Side-chain replacements in a nanobody against a bacterial peroxiredoxin

The starting design is a 126-residue nanobody (VHH), modelled with its three CDR loops and part of its framework against a helix and neighbouring loops of a bacterial thioredoxin-dependent peroxiredoxin.

Target: MLETNTPFPDFSLPGQDGKIHTLADYAGKWLVLYFYPRDNTSGCSLEASSFAGLIKKYSAKNTEVVGISADSVASHAKFAAKLELPFTLLSDEAHTLLEKTGVWQKKKMAGNEYMGIVRSTCIVDPKGMVRAAWTKVKVDGHAEAVLEKLHELQG

Starting design: QVQLVESGGGPVEAGGSLRLSCAASGRNFRDYIMAWFRQAPGKEREFLSVLIVRLNLTSIADSVKGRFTMSRDPAKITVYLQMNGLKPEDTAVYYCAARGPLPDPETGTRRMYRDWGQGTQVTVSS

Here is the predicted structure of the unmutated complex.
């Protein structure tokens, strides 16, 4: 569950560079983790580009941005290259982190039920604690709102 | 950071083939992501292909799938773009790009690929 003042779950997931990334790799930095349904959709492309447009501001705040979906490493590499994303996309094909965080949920489309990612974001502090969380995210203005909250949390 | 030099461009007849090369120099090449892009006059830069060096894994843009193939020479720091069935609309400057592991806070702008080659012109005549 993405709740404030709780430890963010451990993970060991490949990024689009083929390397395994863990929560411990980000120790000592702030971390914005955003969960998105699928590579290459218009909403997910806009969300990724919105964070990318702010990346220098995040970096100036000792903060890494990381995207997570159930798409493959190959899909992430293609998506990130096409949009020239300056951050890591983690591949969680087995849904392990997606389930631990509670963002993997039952959804409906055209009367059909399926499992999928609810668009979500959290801020994790340098000690691995969740400090802010958003669920059912609307993309417009979101990356800016996250940056503003990060500034508030850093005091 | 790597230095990139493209070669293999030039004029070609429609239906023909070309093989572009990108010679890279730098350390820890296996941690890099390599890509090919192109830019036609008056158009935005277009992604063509990506290679995850660590995994020896490639992906190709849908627009050129079945005609273009990306590969590498494992003995050299060289990547290739094999282009078959060339059409006049493939006329463009073709660019090789590279970047190291993310994140890179010093260059964390919209430029994921810090290192770009000079480009090589491909001109497809009818």
């Amino acid at each position: 569950m993405l709740e404030t003042n709780t430890p963010f779950p451990d993970f060991s997931l490949p990024g689009q560079d083929g390397k395994i990334h863990t929560l411990a790799d980000y120790a000592g930095k702030w971390l914005v983790l955003y969960f998105y349904p699928r590579d290459n959709t218009s909403g997910c492309s806009l969300e990724a580009s919105s964070f990318a447009g702010l990346i220098k501001k995040y970096s100036a705040k000792n903060t890494e941005v990381v995207g997570i979906s159930a798409d493959s490493v190959a899909s992430h590499a293609k998506f990130a290259a096409k949009l020239e994303l300056p951050f890591t996309l983690l591949s969680d094909e087995a849904h392990t982190l997606l389930e631990k965080t509670g963002v993997w949920q039952k959804k409906k489309m055209a009367g059909n039920e399926y499992m999928g990612i609810v668009r979500s974001t959290c801020i994790v502090d340098p000690k691995g604690m969740v400090r802010a969380a958003w669920t059912k995210v609307k993309v417009d203005g979101h990356a800016e709102a996250v940056l503003e909250k990060l500034h508030e949390l850093q005091g | 950071q790597v230095q990139l030099v493209e070669s293999g461009g030039g004029p070609v007849e429609a239906g023909g083939s070309l093989r572009l090369s990108c010679a890279a120099s730098g350390r820890n090449f296996r941690d890099y992501i390599m890509a090919w892009f192109r830019q036609a006059p008056g158009k935005e830069r277009e992604f063509l292909s990506v290679l995850i060096v660590r995994l020896n894994l490639t992906s190709i843009a849908d627009s050129v799938k079945g005609r273009f193939t990306m590969s590498r020479d494992p003995a050299k720091i060289t990547v290739y773009l094999q282009m078959n069935g060339l059409k006049p609309e493939d006329t463009a400057v073709y660019y090789c790009a590279a970047r190291g592991p993310l994140p890179d806070p010093e260059t964390g702008t919209r430029r994921m690929y810090r290192d770009w080659g000079q480009g090589t012109q491909v001109t497809v005549s009818s």

Numbering is sequential along each chain and follows no antibody scheme. Binder CDR2 residues V50, I52, L57 and S59, with framework F47, cover the target helix from V73 to K82, and binder D62 forms a salt bridge with target K78. Binder I33, R54 and L55 meet the target stretch from Q16 to K19, while CDR3 reaches the loop around target P86. All structures and outcomes here come from computational prediction, and none has been measured. Each candidate is made from, and compared with, the best design so far, called the parent.

1. S59->Q changes a CDR2 residue that rests on target K78, and L102->M changes a CDR3 residue that grazes target Q16, D17, H21, F87 and T88. The candidate is predicted to bind more weakly, so the parent stays. Q59 reaches target A74 as well as K78, and M102 remains only loosely engaged. These contacts do not explain the loss.

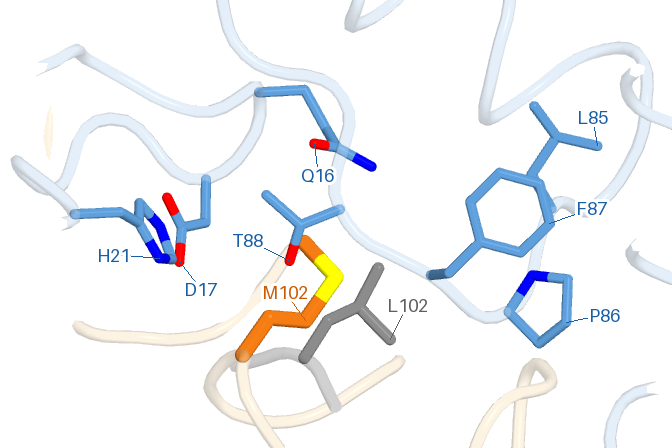
L102->M near target Q16, D17, H21, F87 and T88, with the old side chain in gray, the new one in orange and target residues in blue. Throughout, dashed lines are the polar contacts of just the one model drawn; the description keeps to bonds found in a majority of the models.

2. Y113->K replaces a CDR3 tyrosine that lies against target A81. The change is expected to enhance affinity and is carried forward. K113 has no stable target contact, but binder R111 now meets target I55, while binder M112 leaves target E84. The benefit may be indirect, with removal of the ring letting CDR3 settle differently.

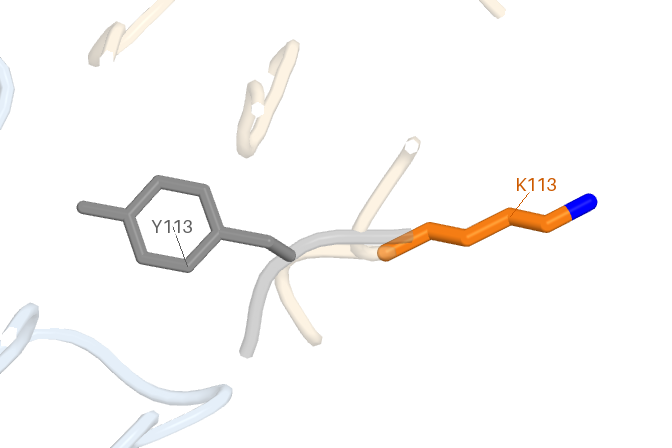
Y113->K, with the old binder laid onto the new pose and no target residue close enough to be drawn.

3. I52->L alters a CDR2 residue seated among target D17, V73 and A77. This candidate comes out far behind in the prediction and is dropped. L52 keeps target A77 and gains Q16 but loses D17 and V73. Elsewhere, binder S59 and P103 gain contacts, while binder G108 loses its hydrogen bond to target K29 and binder R111 leaves target I55. Since leucine and isoleucine are the same size, the site probably depends on where the side chain branches.

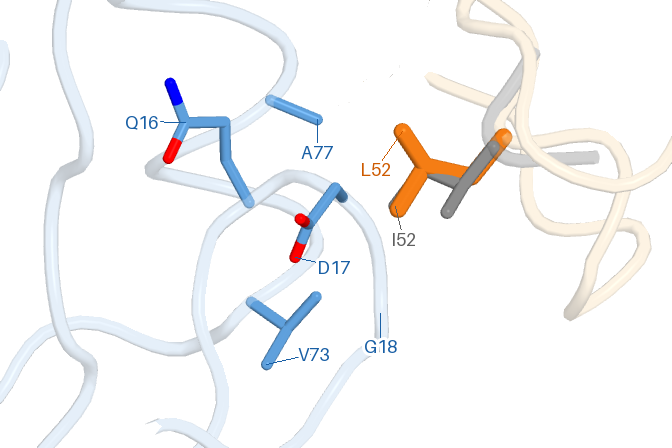
I52->L among target Q16, D17, V73 and A77.

4. I52->F puts a ring at the position touching target D17, V73 and A77. It comes with R99->Q in CDR3, where the arginine lies on target P86 and hydrogen-bonds to the backbone of E84 and L85. Much weaker binding is predicted, and the parent is kept. The candidate cannot be placed reliably on the target. Crowding at position 52 and loss of the arginine's hydrogen bonds are both plausible causes.

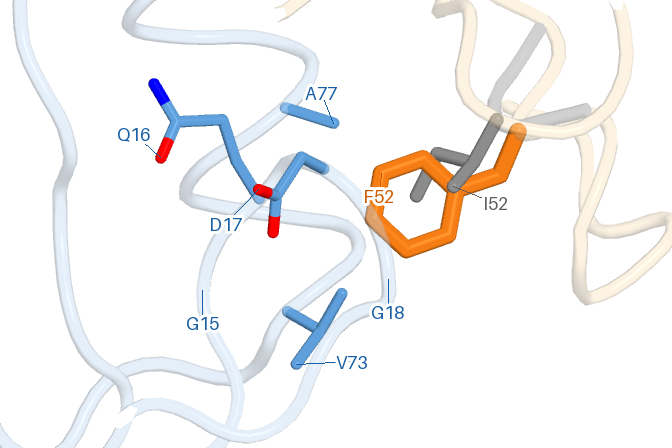
I52->F beside target Q16, D17, G18, V73 and A77.

5. D31->Y changes a CDR1 residue at the fringe of target D17 and K19, and I52->W enlarges the side chain facing target D17, V73 and A77. The pair is expected to reduce affinity sharply and is not retained. No dependable binding geometry emerges. Tryptophan may be too large for the space between the target's loop and helix, although the tyrosine could also contribute.

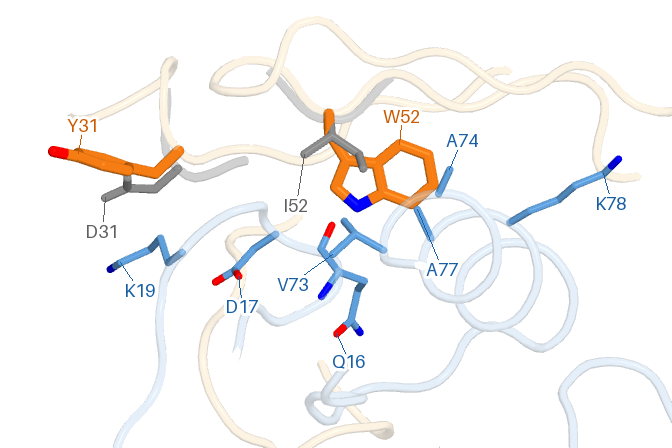
I52->W and D31->Y, laid onto the earlier design's pose, near target D17, K19, V73 and A77.

6. I33->Y replaces the CDR1 residue lying on target Q16 and D17. M112->L replaces a CDR3 residue that touches target D17 and shares a backbone hydrogen bond with P86. Together they are expected to hurt badly, leaving the parent in place. The modelled complex is too uncertain to assign contacts. A bulky ring may not fit against the target loop, but its effect cannot be separated from that of the leucine.

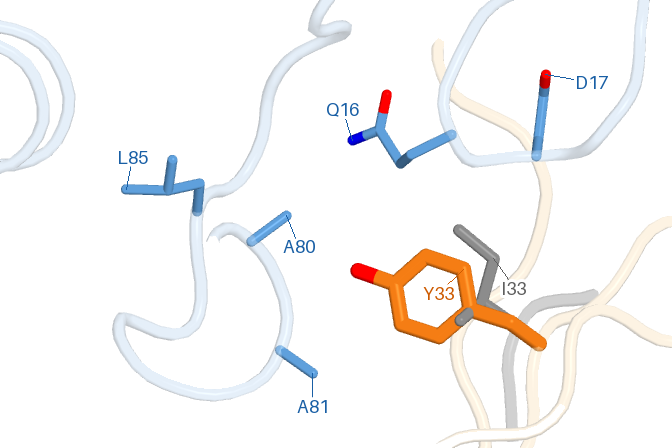
I33->Y with target Q16, D17, A80, A81 and L85.

7. I33->K puts a positive charge at the position next to target Q16 and D17, while M112->V shortens the residue contacting target D17 and P86. The candidate is predicted to bind far more weakly and is set aside. Its position on the target is unresolved. Lysine may be costly to bury, or the branched valine may disturb the backbone pairing with target P86.

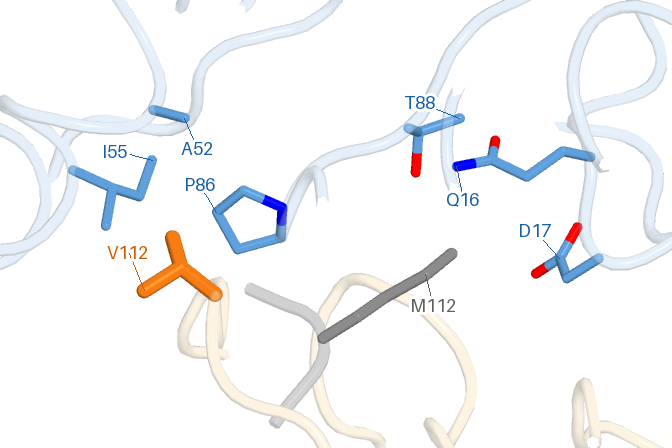
M112->V, laid onto the earlier design's pose, near target D17, I55, P86 and T88.

8. V50->M lengthens a CDR2 residue that sits on target A77, K78 and A81, and R111->K changes a CDR3 residue resting on target I55 and P86. The prediction puts this candidate far behind the parent, which stays. No trustworthy pose is found. The helix alanines allow a close approach that may leave little room for methionine, and lysine keeps arginine's charge but lacks its flat packing surface.

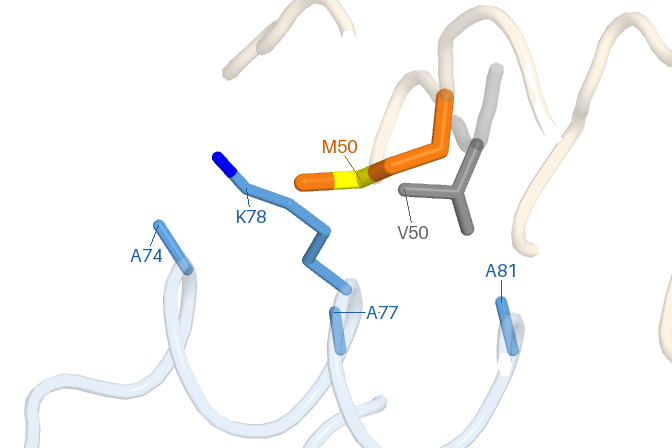
V50->M facing target A74, A77, K78 and A81.

9. L55->W enlarges the CDR2 residue covering target G18, and G108->F adds a side chain where the CDR3 backbone hydrogen-bonds to target K29. A large drop in affinity is expected, and neither replacement is kept. The model does not settle on a placement. Either ring could clash, and the loop may need a backbone shape that glycine adopts more easily.

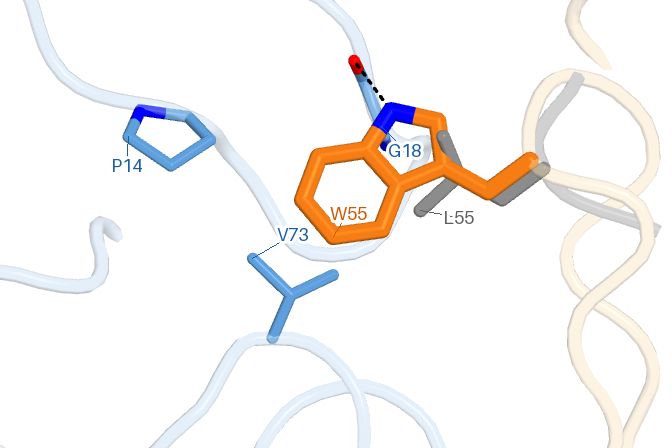
L55->W near target P14, G18 and V73.

10. I52->F, at the contact with target D17, V73 and A77, is now paired with R110->N. This CDR3 arginine lies along target D25, Y26 and E64, with a salt bridge to D25 and a hydrogen bond from its backbone to E64. The candidate is predicted to bind much more weakly and is discarded. Its new contacts cannot be read with confidence. Asparagine lacks the reach and charge for the salt bridge, and phenylalanine may again crowd position 52.

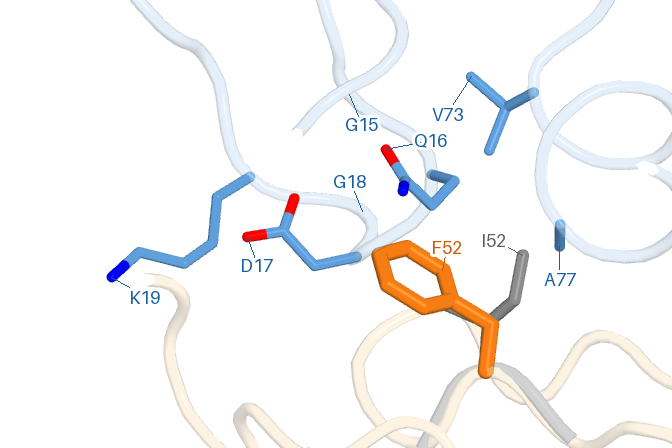
I52->F, laid onto the earlier design's pose, among target D17, G18, K19, V73 and A77.

11. T58->A changes a CDR2 residue with no lasting target contact, and T109->V changes a CDR3 residue that brushes target K29 and E64. The pair is expected to help, and the candidate becomes the parent. A58 still makes no firm contact, while V109 adds only a light touch on target S59. Exchanging a hydroxyl for a methyl may suit that edge of the site, but the contacts offer little explanation.

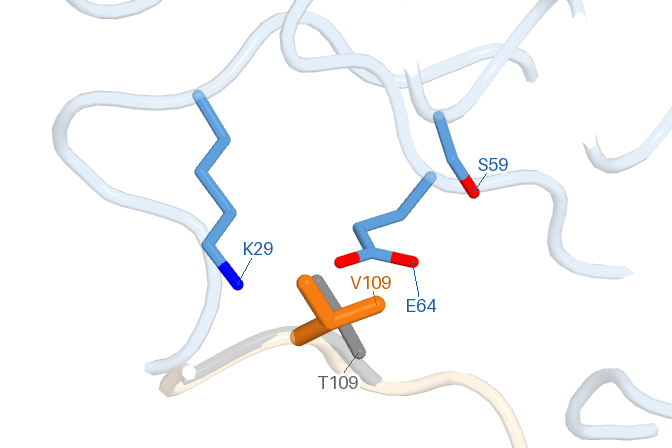
T109->V beside target K29, S59 and E64.

12. L55->D and L57->V replace two CDR2 leucines that cover target G18 and A74, respectively. Predicted affinity falls steeply, so both leucines stay. D55 only skims target G18 and V73, and V57 hardly reaches target A74. Glycine and alanine project very little, so the binder probably has to supply the nonpolar reach here.

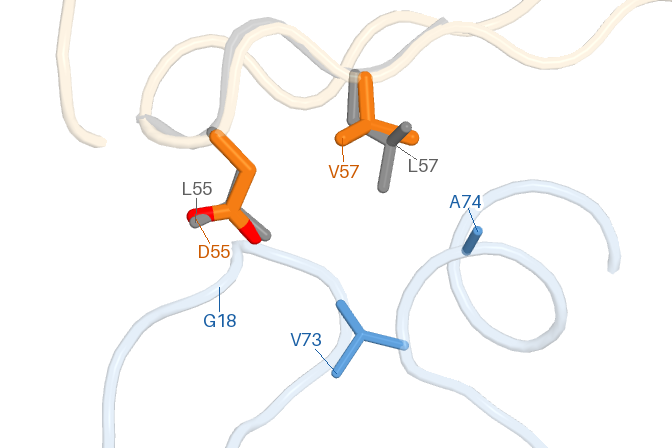
L55->D and L57->V with target G18, V73 and A74.

13. L55->A, made alone, trims the side chain over target G18. It is expected to reduce affinity and is not adopted. A55 has no consistent contact with the target. The backbone of binder I60 also loses its hydrogen bond to target K78, although binder R110 gains contacts with target I55 and P86. The result suggests that the leucine's cover over the glycine is useful in itself.

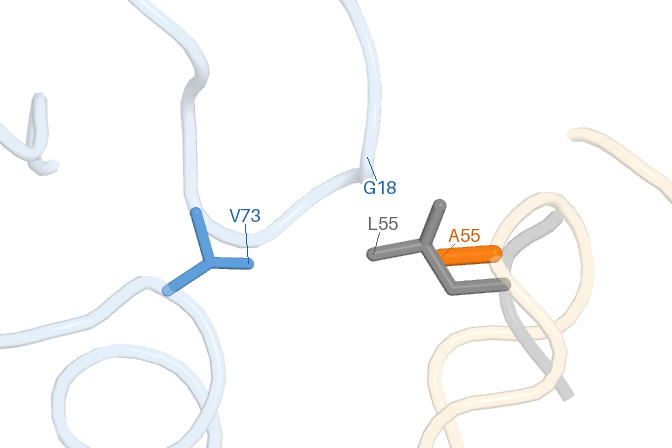
L55->A near target G18 and V73.

14. V50->I adds one carbon to the side chain against target A77, K78 and A81. The candidate comes out far behind in the prediction, and the valine stays. I50 keeps target A77 and K78 but loses A81. Binder L57 also leaves target A74, and the hydrogen bond from binder I60 to target K78 disappears. Even this small addition appears to push the binder off the helix, in line with the methionine in candidate 8.

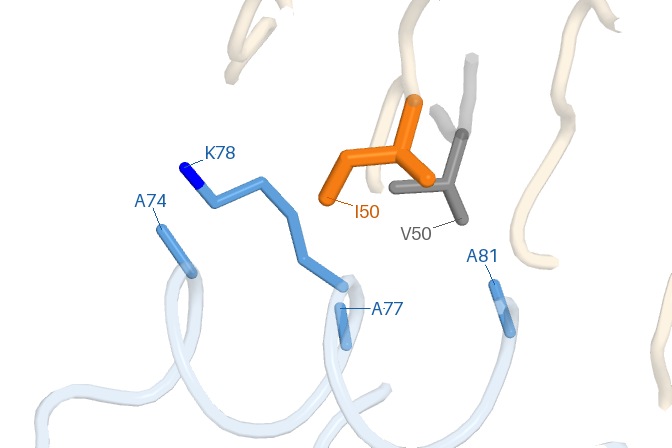
V50->I facing target A74, A77, K78 and A81.

15. L102->F changes a CDR3 residue whose backbone, in the current parent, hydrogen-bonds to target K19. Predicted binding is essentially unchanged, and the parent is retained. F102 lies on target P86 and F87, binder R99 gains a salt bridge with target E84, and binder R110 bonds to the backbone of target P86. The loss of the hydrogen bond from binder I60 to target K78 may help cancel these gains.

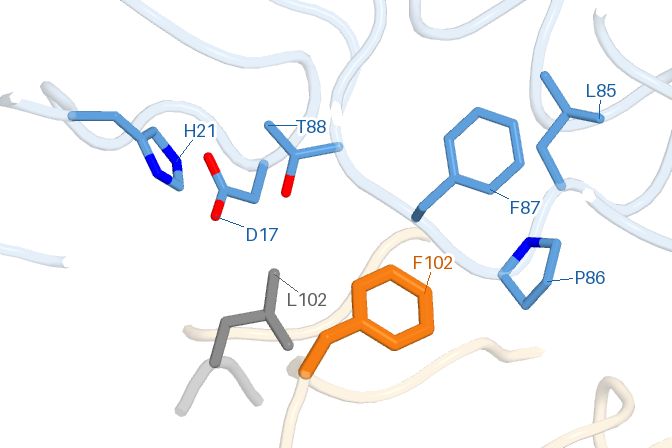
L102->F near target D17, H21, P86 and F87.

16. I33->N puts a small polar side chain at the position lying on target Q16 and D17, and P101->I replaces a CDR3 proline with no persistent target contact. The candidate is predicted to bind far more tightly and becomes the parent. N33 hydrogen-bonds to the backbone of target Q16 while staying against D17, and I101 rests on target P86 and F87. Binder R99 also gains target A81, and binder V109 settles onto target S59 and N62. An amide for the polar backbone and an aliphatic group for the nonpolar patch both look suitable, but neither is tested alone.

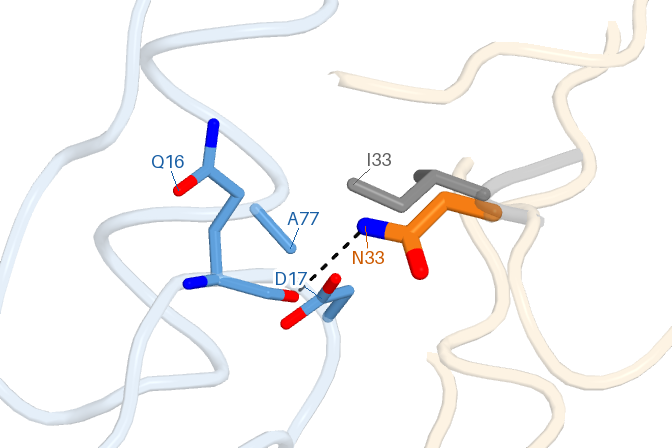
I33->N with target Q16, D17 and A77.

17. N33->I reverts the residue that bonds to target Q16 and touches D17, while I101->F enlarges the one on target P86 and F87. The combination is expected to hurt greatly, and the parent stands. I33 touches target Q16 and D17 without the hydrogen bond, and F101 shifts to target T88. Binder V109 and M112 gain contacts, but binder R99 leaves target A81 and binder R110 loses its packing on target Y26 and E64. The missing hydrogen bond, a ring that displaces CDR3, or both may be responsible.

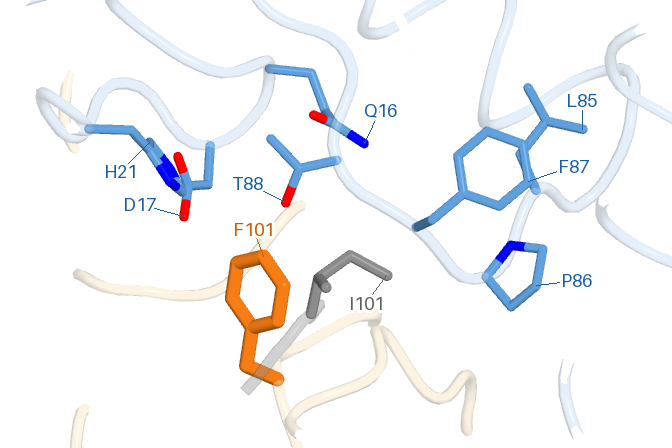
I101->F near target L85, P86, F87 and T88.

The best design overall is candidate 16, which carries I33->N, T58->A, P101->I, T109->V and Y113->K. It is predicted to bind far more tightly than the starting design, and its interface is modelled with confidence.

Final design: QVQLVESGGGPVEAGGSLRLSCAASGRNFRDYNMAWFRQAPGKEREFLSVLIVRLNLASIADSVKGRFTMSRDPAKITVYLQMNGLKPEDTAVYYCAARGILPDPETGVRRMKRDWGQGTQVTVSS

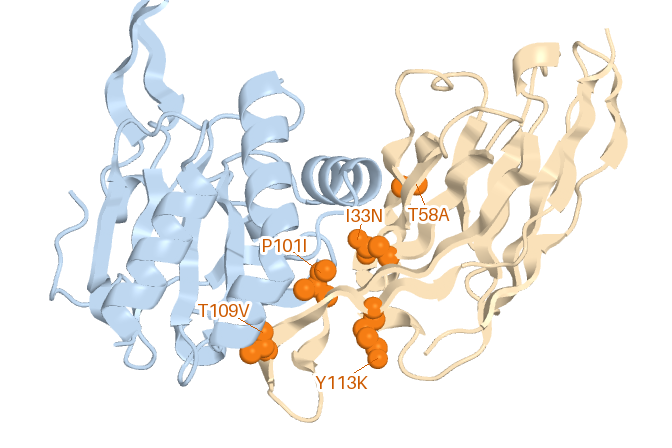
The whole final complex, with the target in pale blue, the binder in pale orange and side chains that differ from the start as orange spheres.

Against the target helix from V73 to K82, the predictions favor a close fit by compact aliphatic side chains. Binder V50 and I52 have the clearest support, since even a conservative replacement of either brings a large predicted loss. Leucine at binder position 55 is preferred to alanine over target G18. Binder L57 on target A74, binder F47 on target K78, A81 and K82, and the salt bridge from binder D62 to target K78 complete this surface, though none is varied alone.

At the neighbouring loops, the predictions favor a small hydrogen-bonding residue at binder position 33, facing the backbone of target Q16, together with isoleucine at 101 over target P86 and F87. The best design also keeps binder R99 bonded to the backbone of target L85, binder M112 on target P86, and binder G108, V109 and R110 along target K29 and E64. Evidence for these positions comes only from paired replacements. Lysine is preferred to tyrosine at binder position 113, apparently for indirect reasons.

The predictions argue against added bulk at binder position 50, altered branching at 52 and shortening at 55. With less certainty about the individual cause, they also disfavor aromatic rings at 33, 52, 55, 101 and 108, lysine at 33, and removal of the arginines at 99 and 110.